Editing a minibinder against a bacterial DUF4065 domain-containing protein

The target was a bacterial protein containing a DUF4065 domain. Its site combined loop residues, including Lys57, Trp59, Pro60, Leu61, Glu76, Ser77 and Asn131, with helical residues, including Leu29, Tyr69, Asn70, Lys73 and Trp113.

Target sequence: MASVFDVSNYILQLSNSIDSNERDLISNLKLQKLLYYCYGFSLVLLKKKLFNDDKIKAWPLGPVCPKVYNKYKKYESNPIPIEDIINSKLKLSGKEKELINEVYSIYGQFSAWKLKDMTHQESPWKNTKRNYAISDEEMKNFFITRLQ

Starting binder, 93 residues: MTLEEFVAEVGDSLFEIEDIENPDVPIYAVGSTDDGRVLIGFRDEDGTFRAASLVENSSDDEKAEQVREQLPDLDEDEVNQLVFVVFTFLAQQ

Structure prediction before any mutation:
Amino acid sequence: MASVFDVSNYILQLSNSIDSNERDLISNLKLQKLLYYCYGFSLVLLKKKLFNDDKIKAWPLGPVCPKVYNKYKKYESNPIPIEDIINSKLKLSGKEKELINEVYSIYGQFSAWKLKDMTHQESPWKNTKRNYAISDEEMKNFFITRLQ
Amino acid sequence: MTLEEFVAEVGDSLFEIEDIENPDVPIYAVGSTDDGRVLIGFRDEDGTFRAASLVENSSDDEKAEQVREQLPDLDEDEVNQLVFVVFTFLAQQ
């Protein structure tokens, strides 16, 4: 099973390689939203948890993996710097990379604030008490409706 | 501090995260004052509005410590949540 940090680093690598001219590089807030969408889609498309070494909690600004947040919080709202992007081979399967690539192609075009607003309108965050973990059941119920 | 006092202090800078089922009762509120503070508020599980007053031009660590001093019952995740809202709000100014 992949680590949440393997998934995080892969997302950061995608942003650095695809959007090198992008002013709005991956901040902690945007990383958290992309992690959430990757995890939610893994439950319905891969029929498995993408990671289990962190929780996805319902924070005020939307779903957050607290361990990943803590790793990058020192950068506040700034882009996560390239020196923190691991350039080594990550422990991700081909199917997992394909999932993350697809999620990034769809959701990576949105700003961190837009993604936060989107998660606020979606049942998993809305139906979870603040600071509680969002259940896989809540995510499955929502993400099955988003398969297209 | 009451929600009404909070709103009066921050004025037009007010940003709220509303409960979808009760949109007139914000879950979280943040805003800047004219005297160099940023206020962060939330409703606890009992429905009581609680707030902290932070120095706007302080570091992340300093803001976290100010939250801990004013709201000592909060755990680290709760402190992190409030500070995250504050930094994100300030970045949008």

All structures and binding effects described here were computed, not measured. Each trial edited the best binder so far, called the reference, and was compared with it.

Trial 1. F15M replaced a phenylalanine in the binder's first strand that rested against target Trp113. The variant scored level with the reference and was not kept. Met15 still met Trp113, suggesting that a flexible nonpolar chain could stand in for the ring.

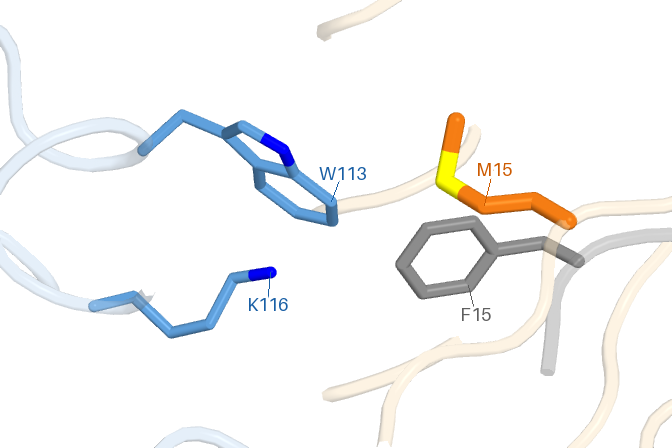
F15M beside target Trp113 and Lys116, with the old side chain gray, the new one orange and target residues blue. Each close-up shows one of several predicted models, with close polar atoms joined by dashes; the discussion ignores those that don't recur across predictions.

Trial 2. In the binder's third helix, N80D changed an asparagine that touched target Trp59 and Tyr69 and hydrogen-bonded to Asn70 and Lys73. It scored below the reference. Asp80 kept the Tyr69 contact and formed a salt bridge with Lys73, but lost Trp59 and Asn70. An amide can both donate and accept hydrogen bonds, which probably suited these neighbours better than a carboxylate.

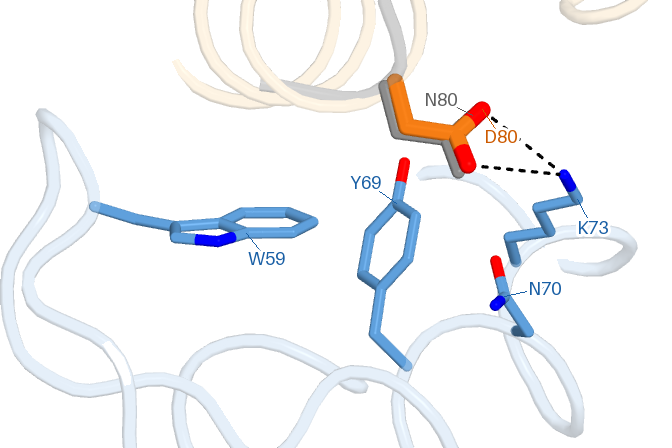
N80D with target Trp59, Tyr69, Asn70 and Lys73.

Trial 3. The edit I20K altered a binder loop residue that lay against target Lys126. The result scored below the reference, and no reliable binding arrangement was predicted. Repulsion between the two lysines was a possible cause.

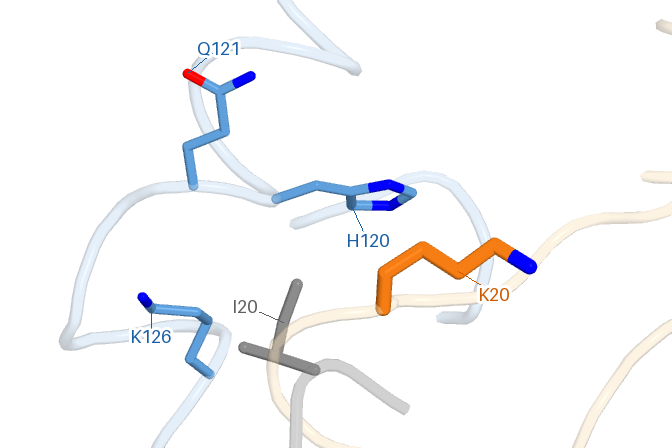
I20K with target His120, Gln121 and Lys126.

Trial 4. D77V, in the third helix, replaced the binder aspartate that formed a salt bridge with target Lys57. This design scored far below the reference and could not be placed confidently on the target. Valine cannot pair with lysine, so the missing charge was a likely reason.

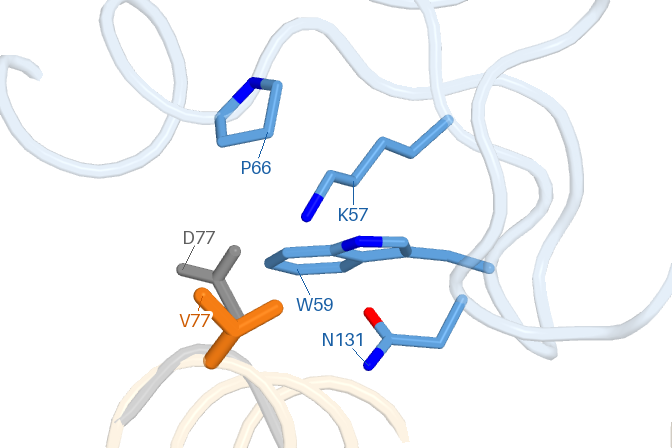
D77V laid onto the earlier design's pose, with target Lys57, Trp59, Pro66 and Asn131.

Trial 5. D60Y and D77E were made together. Asp60, in the binder's second helix, had touched target Glu76, while Asp77 had paired with target Lys57. The pair scored far above the reference and was carried forward. Tyr60 lay against target Tyr69, Lys73 and Glu76, with a hydrogen bond to Tyr69 and a backbone hydrogen bond to Glu76. Glu77 kept the salt bridge, packed against target Lys57, Trp59 and Pro66, and hydrogen-bonded to Trp59. Removing an acid from beside Glu76 and lengthening the one near Lys57 could both have helped, but their shares could not be separated.

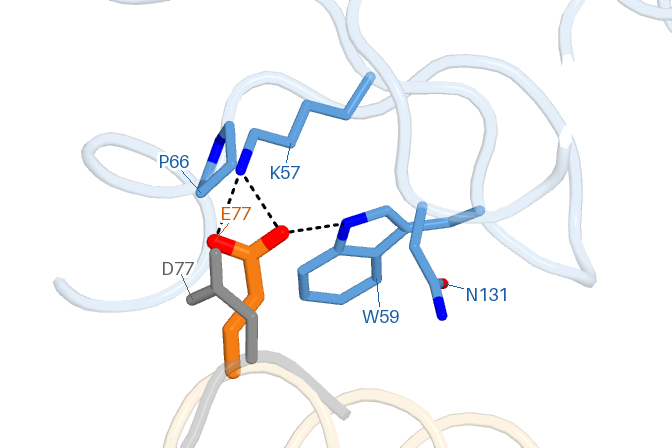
D77E with target Lys57, Trp59, Pro66 and Asn131.

Trial 6. F15M, at the contact with target Trp113, was combined with Y60R, at the binder tyrosine spanning target Tyr69, Lys73 and Glu76. Together they scored below the reference. Met15 retained Trp113, whereas Arg60 lost Tyr69 and brought positive charge close to Lys73. Binder Asn80 also lost its hydrogen bond to that lysine. Since F15M alone had made little difference earlier, arginine was the likelier cause.

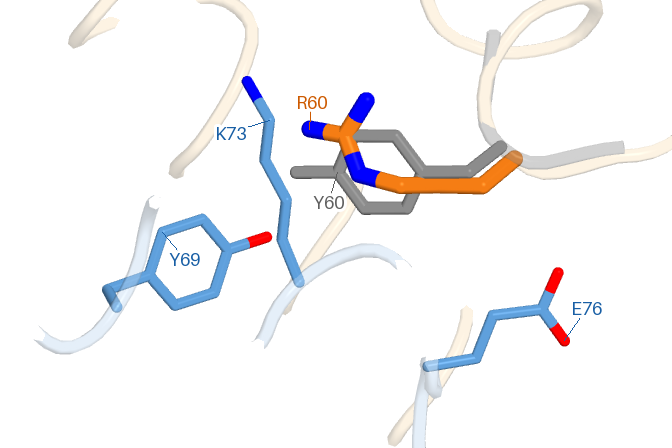
Y60R with target Tyr69, Lys73 and Glu76.

Trial 7. V85I enlarged a residue of the binder's third helix that sat against target Pro60 and Leu61. Scoring above the reference, the variant took its place. Ile85 had the same partners, and its extra carbon may have filled this nonpolar patch more fully. Binder Glu77 no longer touched target Pro66.

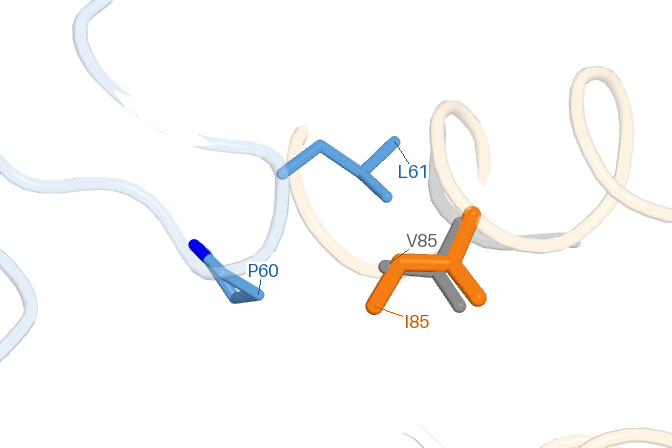
V85I with target Pro60 and Leu61.

Trial 8. Farther along that helix, F87K replaced a phenylalanine that lay against target Glu76 and made a backbone hydrogen bond to Ser77. The design scored far below the reference. Lys87 formed a salt bridge with Glu76, but the bond to Ser77 disappeared. An exposed ion pair apparently could not make up for the ring's flat packing surface.

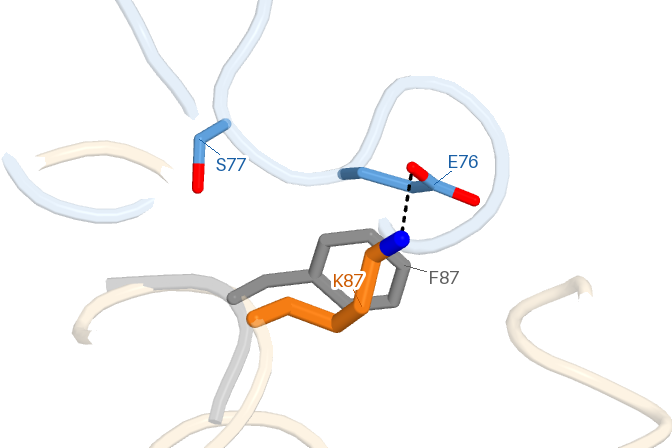
F87K with target Glu76 and Ser77.

Trial 9. Q81L and A91V both lay in the binder's third helix. Gln81 had touched target Trp59 and Pro60 and hydrogen-bonded to Asn131, while Ala91 only grazed target Ser77. The combination scored far below the reference, with no dependable model of the complex. Leucine cannot make the glutamine's hydrogen bond, and valine is less favourable in helices than alanine, so either edit could have been responsible.

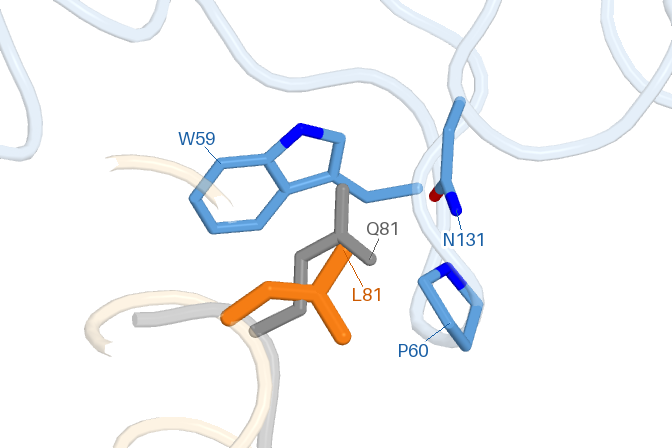
Q81L with target Trp59, Pro60 and Asn131.

Trial 10. E77V was paired with F84R. Binder Glu77 had bonded to target Lys57 and Trp59, and Phe84, in the same helix, had nestled among target Leu29, Trp59, Leu61 and Tyr69. This variant scored far below the reference, and its position on the target was uncertain. Valine at 77 had already fared poorly alone, so the cost of putting a charge into the hydrophobic pocket, though plausible, was not established.

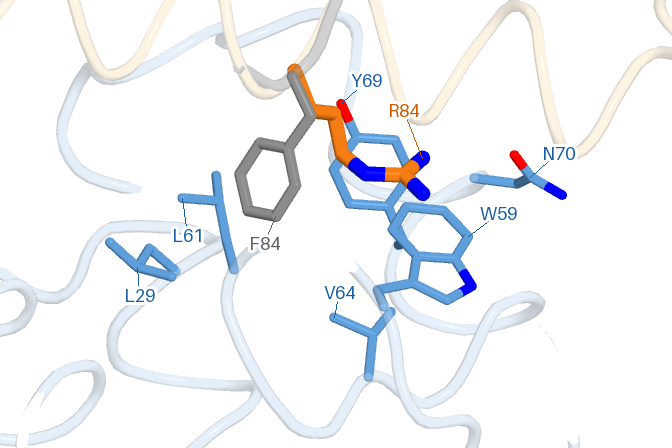
F84R laid onto the earlier design's pose, with target Leu29, Trp59, Leu61, Val64, Tyr69 and Asn70.

Trial 11. F87W enlarged the binder ring next to target Glu76 and Ser77. It scored below the reference. Trp87 touched both residues and hydrogen-bonded to target Tyr69, but lacked the backbone bond to Ser77. Lysine had lost that bond too, suggesting that phenylalanine's shape let the chains sit together better.

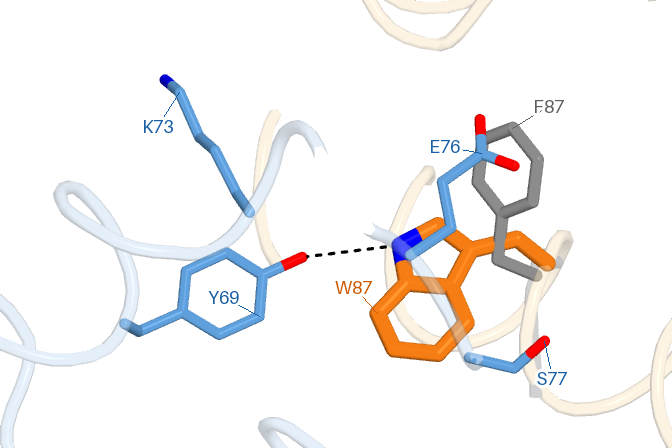
F87W with target Tyr69, Lys73, Glu76 and Ser77.

Trial 12. With Y60W, tryptophan replaced the binder tyrosine that lay across target Tyr69, Lys73 and Glu76. The variant scored far below the reference. Trp60 still touched Lys73 and Glu76 and hydrogen-bonded to Tyr69, but lost the packing against Tyr69 and the backbone bond to Glu76. The bulkier ring probably fitted less well, so aromatic character alone seemed insufficient.

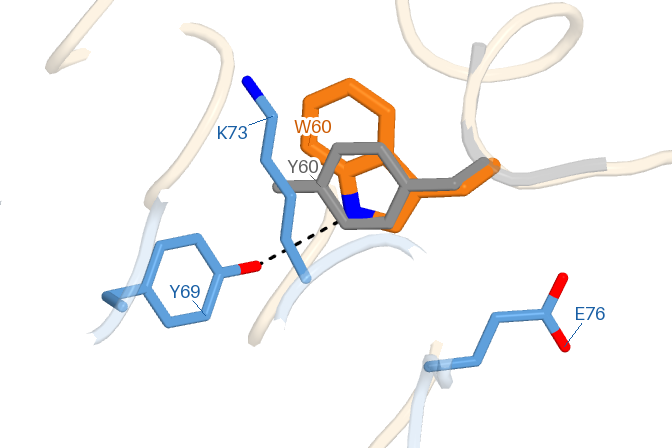
Y60W with target Tyr69, Lys73 and Glu76.

Trial 13. Y28T and E77L changed a second-strand tyrosine that touched target Pro60 and the binder glutamate bonded to target Lys57 and Trp59. The two scored far below the reference. Thr28 made no persistent target contact, while Leu77 touched target Trp59 and Asn131 without either polar bond. Binder Asn80 also lost its hydrogen bond to target Asn70. The result was consistent with a need for an acid at 77, although losing Tyr28 may have contributed.

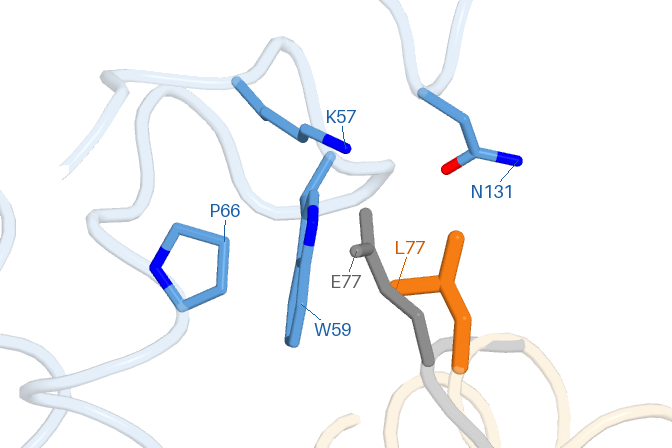
E77L with target Lys57, Trp59, Pro66 and Asn131.

Trial 14. S59P altered a loop serine, just before the binder's second helix, that only brushed target Glu76. The design scored above the reference and was adopted. Pro59 made equally little contact, so its own packing did not explain the gain. Elsewhere, binder Lys63 formed a salt bridge with target Glu76, Asn80 gained a backbone hydrogen bond to target Tyr69, and binder Phe87 reached the same tyrosine. Proline may have stiffened the loop and settled the neighbouring helices.

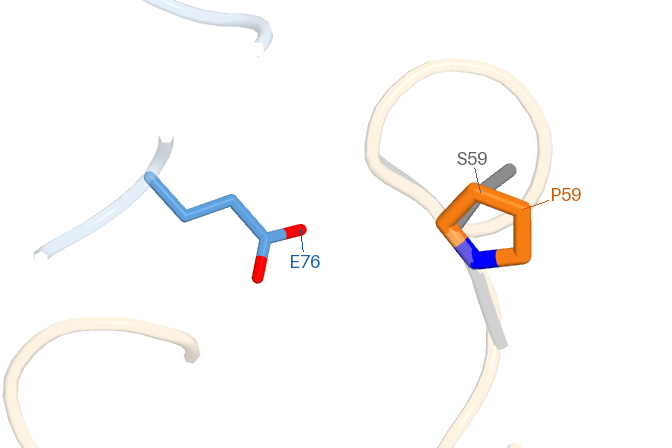
S59P with target Glu76.

Trial 15. F15I and I17F exchanged two side chains in the binder's first strand, which had touched target Trp113 and Leu61 respectively. The swap scored far below the reference. Ile15 had no lasting target contact, while Phe17 reached both Leu61 and Trp113. Binder Tyr60 lost its packing against target Tyr69, and the new bonds from binder Lys63 and Asn80 vanished. The relocated ring may have shifted the binder, but neither edit was tested alone.

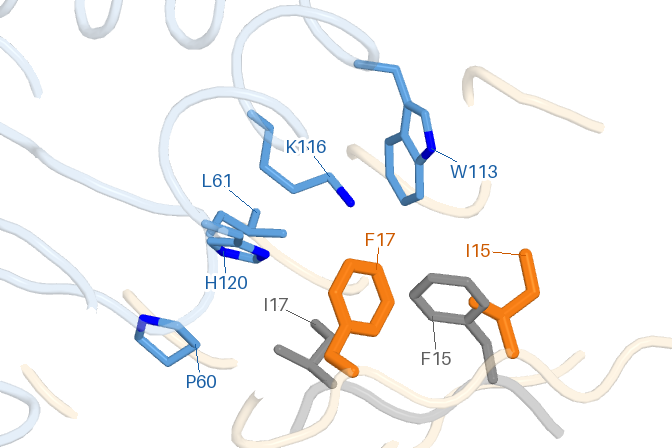
F15I and I17F with target Pro60, Leu61, Trp113, Lys116 and His120.

The best design overall came from trial 14 and carried S59P, D60Y, D77E and V85I. It scored far above the starting binder, and its interface was predicted with confidence.

Final binder: MTLEEFVAEVGDSLFEIEDIENPDVPIYAVGSTDDGRVLIGFRDEDGTFRAASLVENSPYDEKAEQVREQLPDLDEEEVNQLVFIVFTFLAQQ

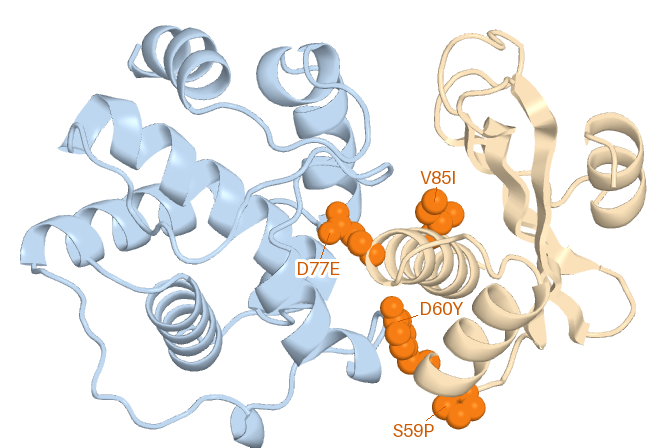
The final complex, with the target pale blue, the binder pale orange and side chains that differ from the start as orange spheres.

The predictions favoured a binder whose third helix carried most of the interface. Its nonpolar centre comprised Phe84 in the target's Leu29, Trp59, Leu61 and Tyr69 pocket, and isoleucine rather than valine at 85 against target Pro60 and Leu61. Around these, the models preferred an acid at 77 for target Lys57, a neutral amide at 80 for target Asn70 and Lys73, and phenylalanine at 87 beside target Glu76 and Ser77. Binder Gln81 supplied a hydrogen bond to target Asn131, though its value was never isolated. Outside this helix, they favoured tyrosine at 60, proline at 59, and phenylalanine or methionine at 15 against target Trp113.

The changes to avoid, on these predictions, were nonpolar residues at 77, tryptophan at 60 or 87, and probably positive charge at 20 or 60, near target lysines. New salt bridges at 80 and 87 did not repay the contacts they displaced.